# Replacements in a nanobody against Rhodococcus acyl carrier protein

Target, acyl carrier protein from Rhodococcus: MSSNIDSPSAPSLDAVCTVIAQAVRSPGAEPTVVGADTELLLTGLLDSLTVVKIVAELERLVGGELPQSLAVARNFRTPASLHAALTRELTESTR

Starting nanobody, numbered sequentially: QVKLEESGGGSVQAGGSLRLSCAASGHTFEIVLMGWFRQVPGKEREGVARILTEDSGAWYADSVRDRFTISQDNAKNTVYLQMNSLKLEDTAIYYCTLLEFGIGRGFSLSQVWGQGTQVTVSS

Predicted complex (target, then binder):
Amino acid sequence: MSSNIDSPSAPSLDAVCTVIAQAVRSPGAEPTVVGADTELLLTGLLDSLTVVKIVAELERLVGGELPQSLAVARNFRTPASLHAALTRELTESTR
Amino acid sequence: QVKLEESGGGSVQAGGSLRLSCAASGHTFEIVLMGWFRQVPGKEREGVARILTEDSGAWYADSVRDRFTISQDNAKNTVYLQMNSLKLEDTAIYYCTLLEFGIGRGFSLSQVWGQGTQVTVSS
Repeated sequence: MSSNIDSPSAPSLDAVCTVIAQAVRSPGAEPTVVGADTELLLTGLLDSLTVVKIVAELERLVGGELPQSLAVARNFRTPASLHAALTRELTESTR
Repeated sequence: QVKLEESGGGSVQAGGSLRLSCAASGHTFEIVLMGWFRQVPGKEREGVARILTEDSGAWYADSVRDRFTISQDNAKNTVYLQMNSLKLEDTAIYYCTLLEFGIGRGFSLSQVWGQGTQVTVSS
């Protein structure tokens, strides 16, 4: 996918929160409330499966693979931190 | 190839204190999630405390909040668990754990466990 012509805006913070909430939901359980400042790593909401789900859906929304540089713990601390990292990386990669 | 080595466990009377240490080796220094779980034999492991190294953010289980403090020394790749006002129900095997993204391949989280250190609280 060309990042210059088809450069999508980074997903909104609300979209990131929604993606994360869907990924951490247990089958048959009530939806998990995920806000911008919800601690994802510290509380144990993220595991290897939920990260894979989150990344897959974000890649679908962006229309391409996410940069490997996003794969650091501080970027996945909260939805706000992930959103900020996505915005920075996607904007910088189009420059 | 990351290895975790716990130390500092032992026996103490109720109301006493212990300090656990967990040294990580075989991994390059960077921001990771480290923490402690505990397990009473025959029961599931339960989370006790977690820290994002170099970020000072910490999480505590409700049962230990205000009694336990997790801290770090990044120069030694070591986290500590200061356990104060210990209760009989704190008796368990305490395991150090480290969670990080795998290097070089996608967005894989990897979790490493130490071998555990016994904490016994007596009246």

All structures and binding outcomes here were computed by a model, not measured.

## p.Ser56Gly + p.Gly104Arg + p.Ser108Arg + p.Ser110Glu

Among these CDR2 and CDR3 residues, only Gly104 reached the target, grazing its Gln68. The mutant outperformed the starting design in silico and became the parent. None of the new residues made a steady contact, but binder Glu54 gained a salt bridge to target Arg74, suggesting an indirect benefit.

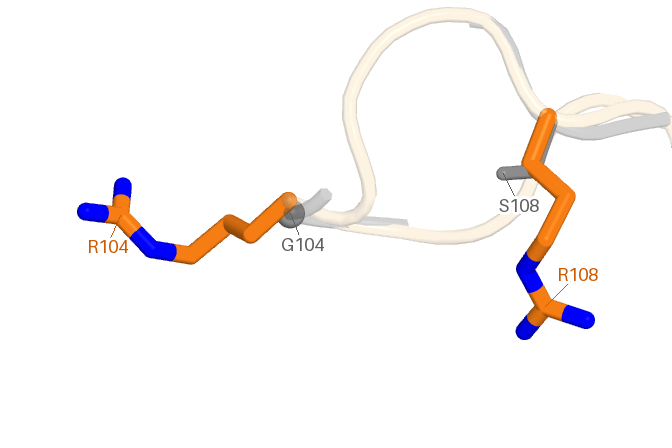
p.Gly104Arg + p.Ser108Arg, with old side chains gray, new ones orange, and no target residue (otherwise blue) close enough to draw. These views use one predicted model apiece and draw its polar contacts as dashes; the text counts only contacts that most of the models share.

## p.Leu52Pro + p.Asp55Arg + p.Ala58Ile + p.Phe107Tyr

In CDR2, Leu52 lay against target Leu42 and Arg77, Asp55 formed a salt bridge with that arginine, and Ala58 brushed that leucine. CDR3's Phe107 occupied a hydrophobic patch of target Val55, Leu66, Leu70, Ala71 and Phe76.

By the model, this mutant was far less likely to bind, so the parent stayed. No reliable pose emerged. Charge repulsion at target Arg77 and a proline constraining CDR2 were plausible causes.

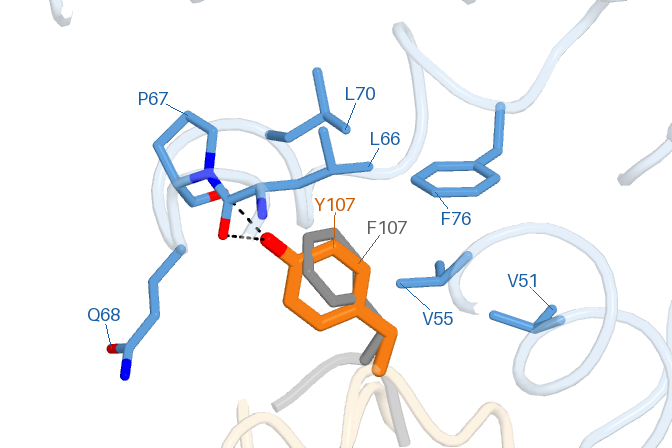
p.Phe107Tyr beside target Val55, Leu66, Leu70 and Phe76.

## p.Arg50Glu + p.Phe107Ile

CDR2's Arg50 rested on target Leu42 and hydrogen-bonded to its backbone, while binder Phe107 covered the hydrophobic patch. The pair underperformed badly in silico and could not be placed with confidence. Glutamate cannot donate arginine's hydrogen bond, a possible explanation, although neither replacement was tested alone.

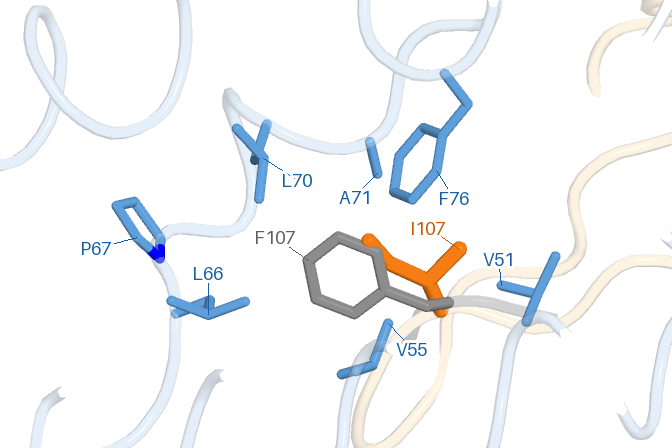
p.Phe107Ile beside target Val55, Leu70, Ala71 and Phe76.

## p.Asp55Gly + p.Ala58Ser + p.Phe101Lys + p.Gly106Ile

Binder Asp55 paired with target Arg77, and Ala58 grazed target Leu42. In CDR3, Phe101 contacted target Val51, Ala71, Val72 and Phe76, while Gly106's backbone hydrogen-bonded to target Gln68.

The model judged binding far less likely and gave no dependable pose. Putting a charge on a nonpolar surface, deleting a salt bridge and restricting a flexible glycine position could each have contributed.

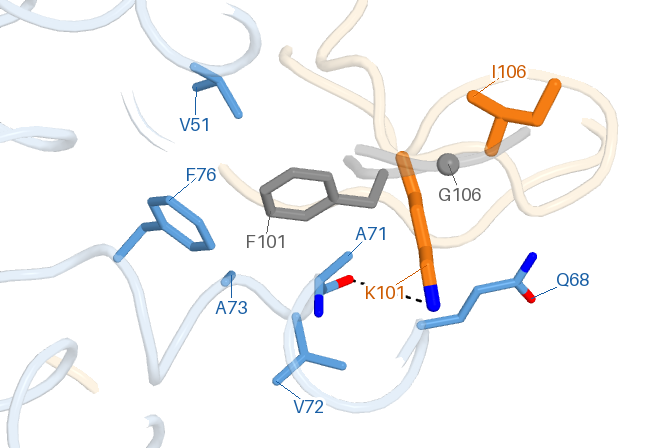
p.Phe101Lys + p.Gly106Ile near target Gln68, Ala71, Val72 and Phe76.

## p.Phe29Tyr + p.Gly57Arg + p.Phe107Val + p.Glu110Ser

Binder Phe29 and Glu110 had no stable contacts, Gly57 skimmed target Leu42 and Arg77, and binder Phe107 filled the hydrophobic patch. This combination underperformed the parent in silico.

The smaller Val107 reached only target Ala71 and Phe76. Binder Arg57 gained a salt bridge to target Glu39 but sat near the like-charged Arg77. Lost packing and repulsion may have outweighed that gain.

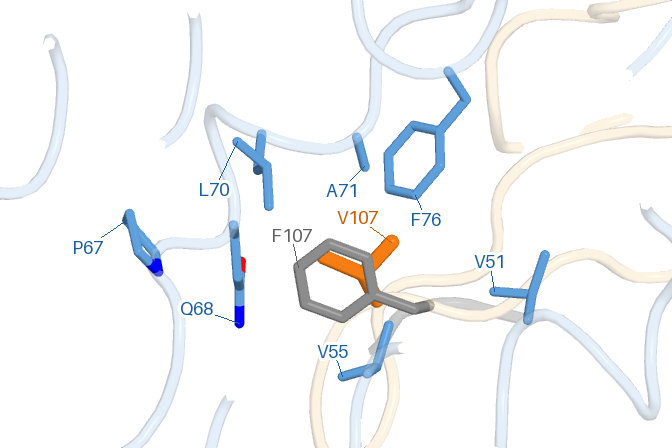
p.Phe107Val with target Val55, Leu70, Ala71 and Phe76.

## p.Arg50Ile + p.Phe107Leu

Binder Arg50 held the backbone of target Leu42, and binder Phe107 sat in the hydrophobic patch. In silico, the mutant underperformed by a wide margin. Its pose was uncertain, but isoleucine's side chain cannot hydrogen-bond, and leucine may have fitted the patch differently.

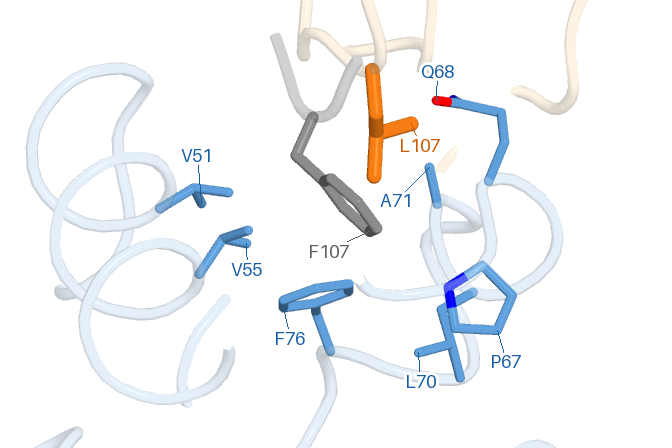
p.Phe107Leu laid onto the parent's pose, near target Val55, Leu70 and Phe76.

## p.Arg50Ile + p.Trp59Val

Both CDR2 residues touched target Leu42, with Arg50 bonding to its backbone and Trp59 also covering target Thr43. The result was less likely to bind, by the model.

The pose shifted, leaving Ile50 against target Leu41 and Leu42, and Val59 against target Glu39, Leu42 and Arg77. This packing apparently did not make up for the missing hydrogen bond and aromatic ring.

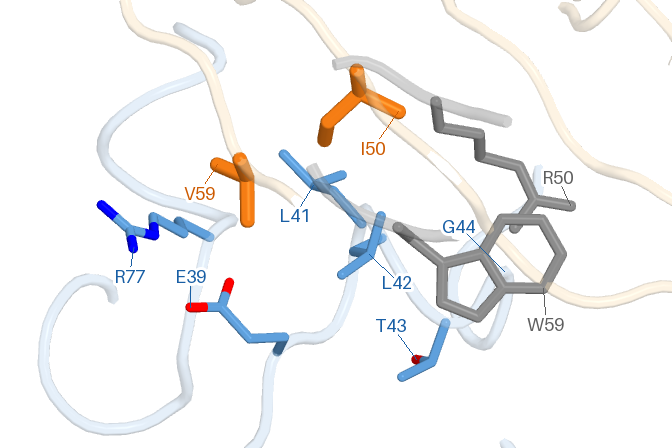
p.Arg50Ile + p.Trp59Val among target Glu39, Leu41, Leu42, Thr43 and Arg77.

## p.Trp59Arg + p.Leu109Gln

Binder Trp59 covered target Leu42 and Thr43, and CDR3's Leu109 met target Asp47, Ser48 and Val51. The mutant underperformed severely in silico, with no trustworthy pose. Making two hydrophobic contact residues polar probably raised the cost of burying them.

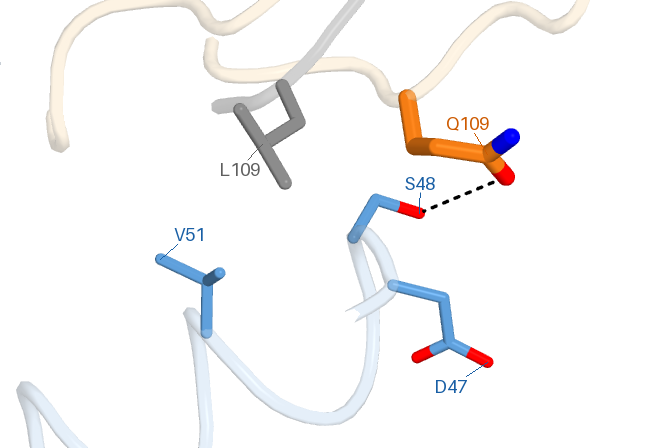
p.Leu109Gln beside target Asp47, Ser48 and Val51.

## p.Trp59Phe + p.Leu109Phe

The same binder residues, Trp59 over target Leu42 and Leu109 beside target Val51, became phenylalanines. By the model, binding became less likely.

Phe59 kept tryptophan's partners, whereas Phe109 now met target Leu41, Leu46 and Val51, and binder Glu54 lost its salt bridge. The bulkier ring at 109 may have disturbed the fit.

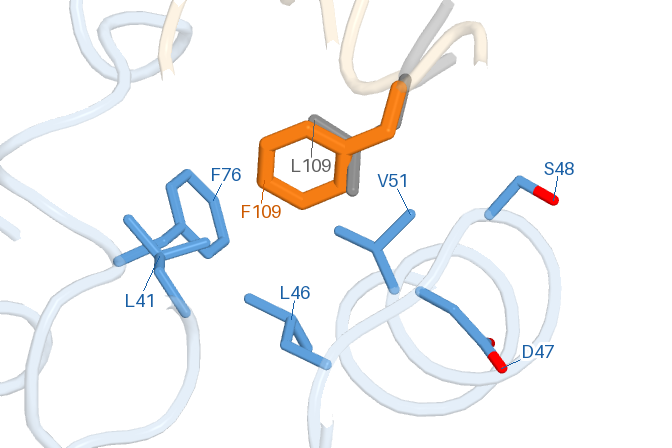
p.Leu109Phe with target Leu41, Leu46, Asp47 and Val51.

## p.Leu33Met + p.Glu54Trp + p.Phe107Val + p.Leu109Asn

CDR1's Leu33 contacted target Leu41 and Leu42, and binder Glu54 paired with target Arg74. Binder Phe107 and Leu109 covered the hydrophobic patch and target Val51. This set underperformed heavily in silico.

In a shifted pose, Trp54 lay against target Leu41, Ala73, Arg74 and Arg77, but Met33 hardly reached the two leucines. Asn109 met only target Ser48, which Val107 merely grazed. Losing CDR3's hydrophobic hold probably mattered.

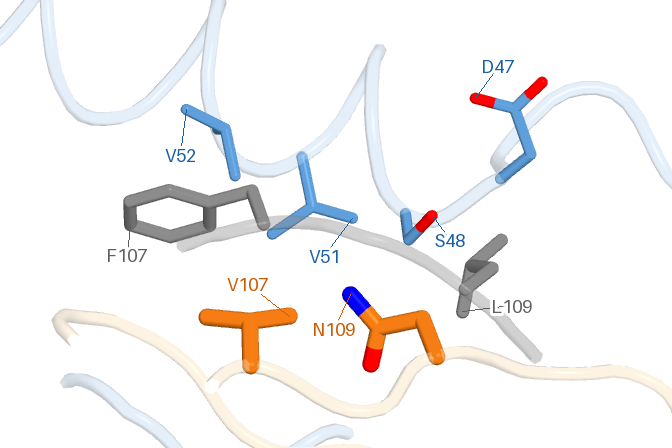
p.Phe107Val + p.Leu109Asn near target Asp47, Ser48 and Val51, with the parent laid onto the new pose.

## p.Phe101Leu + p.Leu109Ile

Binder Phe101 spanned target Val51, Ala71, Val72 and Phe76, while Leu109 touched target Asp47, Ser48 and Val51. The model rated this mutant less likely to bind. Leu101 kept only target Ala71 and Val72, and Ile109 only target Val51, suggesting that reach and shape mattered alongside hydrophobicity.

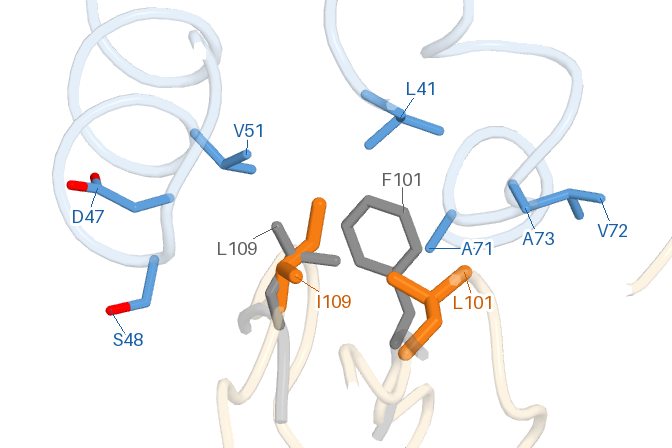
p.Phe101Leu + p.Leu109Ile around target Asp47, Val51, Ala71 and Val72.

## p.Ile51Val + p.Phe101Tyr + p.Phe107Met + p.Leu109Ile

Binder Ile51 just brushed target Leu42, while the other three supplied CDR3's packing around target Val51, Ala71 and Phe76. The mutant greatly underperformed in silico and yielded no credible pose. Reshaping three packing residues together may have spoiled their fit.

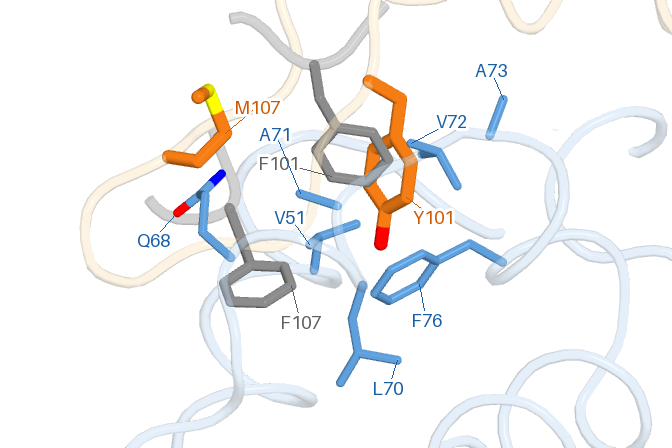
p.Phe101Tyr + p.Phe107Met laid onto the parent's pose, near target Val51, Ala71 and Phe76.

## p.Gly57Ser + p.Phe107Ile

CDR2's Gly57 lightly touched target Leu42 and Arg77, and binder Phe107 occupied the hydrophobic patch. By the model, this mutant was more likely to bind, and it became the parent.

Ser57 hydrogen-bonded to target Arg77, and Ile107 retained the patch except for target Leu66. Binder Val32 and Leu52 gained contact with target Leu41, though binder Glu54 lost its salt bridge. The added hydrogen bond plausibly helped. Isoleucine's acceptability here also pointed to p.Arg50Glu as the likelier problem in the earlier pairing.

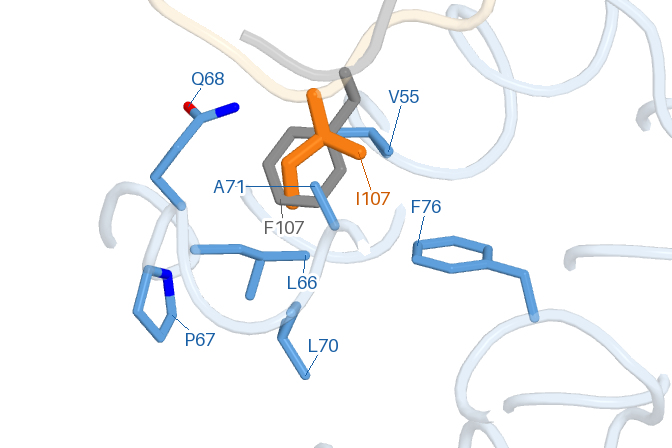
p.Phe107Ile with target Val55, Leu66, Leu70, Ala71 and Phe76.

## p.Leu33Val + p.Arg50Phe

In this parent, Leu33 touched target Leu41, and Arg50 hydrogen-bonded to the backbone of target Leu42 and Thr43. Replacing both made binding far less likely, by the model. The nanobody shifted, with both new side chains resting on target Leu42. Losing arginine's hydrogen bonds was a likely cause.

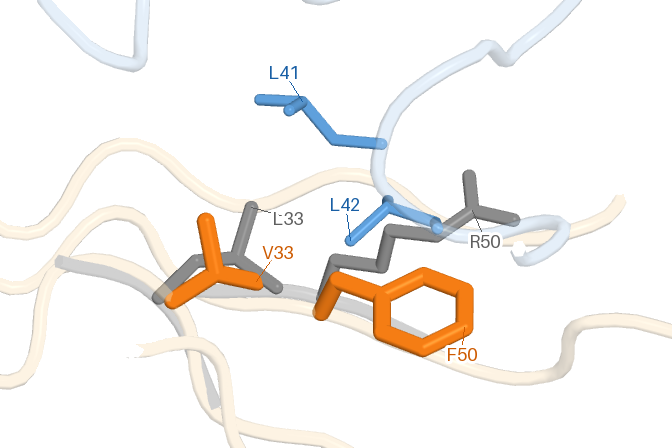
p.Leu33Val + p.Arg50Phe near target Leu41 and Leu42, with the parent laid onto the new pose.

## p.Leu33Thr + p.Ala58Thr

Binder Leu33 leaned on target Leu41, and Ala58 grazed target Leu42. The mutant outperformed the parent in silico, and both replacements were kept.

The threonines made the same contacts as their predecessors, so these did not explain the gain. Elsewhere, binder Trp59, Ile107 and Leu109 picked up target Thr43, Leu66 and Asp47, respectively, perhaps reflecting better seating.

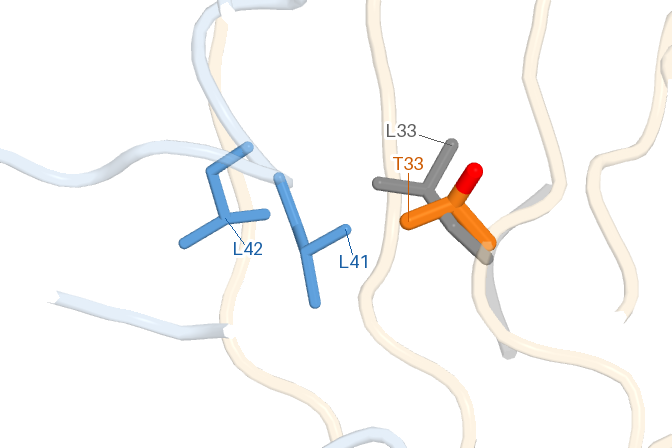
p.Leu33Thr beside target Leu41 and Leu42.

## p.Ile51Lys + p.Leu109Pro

Binder Ile51 skimmed target Leu42, while Leu109 lay against target Leu46, Asp47 and Val51. The model found the mutant much less likely to bind.

Lys51 made no lasting contact. Pro109 gained a backbone hydrogen bond to target Ser48 but kept only target Val51 for packing. Proline may have strained CDR3, and lysine may have unsettled a normally inward-facing position.

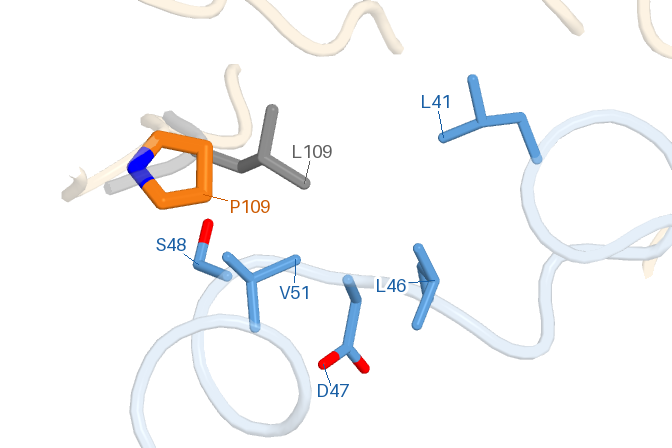
p.Leu109Pro with target Leu46, Asp47, Ser48 and Val51.

## p.Arg50Asn + p.Phe101Leu

Binder Arg50 bonded to the backbone of target Leu42 and Thr43, and Phe101 met target Ala71, Val72 and Phe76. This pair underperformed in silico.

Asn50 kept the bond to target Leu42 but not Thr43, Leu101 missed target Phe76, and binder Gly106 lost its bond to target Gln68. Both new side chains seemed too short.

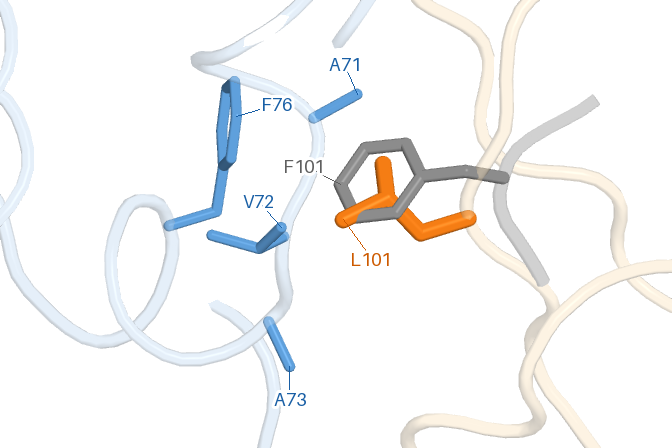
p.Phe101Leu beside target Ala71, Val72 and Phe76.

## The final design and what the target favored

The best design came from p.Leu33Thr + p.Ala58Thr and also carried p.Ser56Gly + p.Gly57Ser + p.Gly104Arg + p.Phe107Ile + p.Ser108Arg + p.Ser110Glu. By the model, it was far more likely to bind than the start, with a confidently predicted interface.

Final sequence: QVKLEESGGGSVQAGGSLRLSCAASGHTFEIVTMGWFRQVPGKEREGVARILTEDGSTWYADSVRDRFTISQDNAKNTVYLQMNSLKLEDTAIYYCTLLEFGIRRGIRLEQVWGQGTQVTVSS

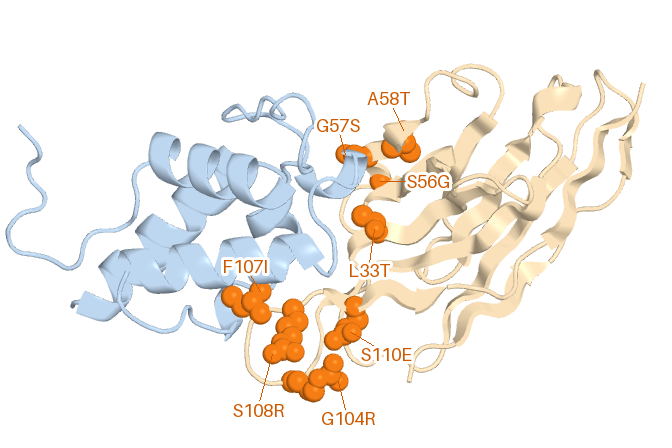
The final complex, with the target pale blue, the binder pale orange and replaced side chains as orange spheres.

In CDR3, the predictions favored well-fitted hydrophobic side chains: Phe101 against target Ala71, Val72 and Phe76, isoleucine or phenylalanine at 107 in the hydrophobic patch, and Leu109 beside target Val51. Binder Gly106 added a backbone bond to target Gln68.

Around target Leu41 to Thr43, they favored a long hydrogen-bond donor, binder Arg50, with packing from binder Val32, Thr33, Leu52 and Trp59. The target's arginines suited acidic or polar partners: binder Glu54 for Arg74, and binder Asp55 and Ser57 for Arg77.

The predictions disfavored losing binder Arg50, shrinking 101, using valine at 107, putting polar side chains at 59, 101 or 109, and adding positive charge near target Arg77. Every mutant combined replacements, so these single-position preferences remain inferences.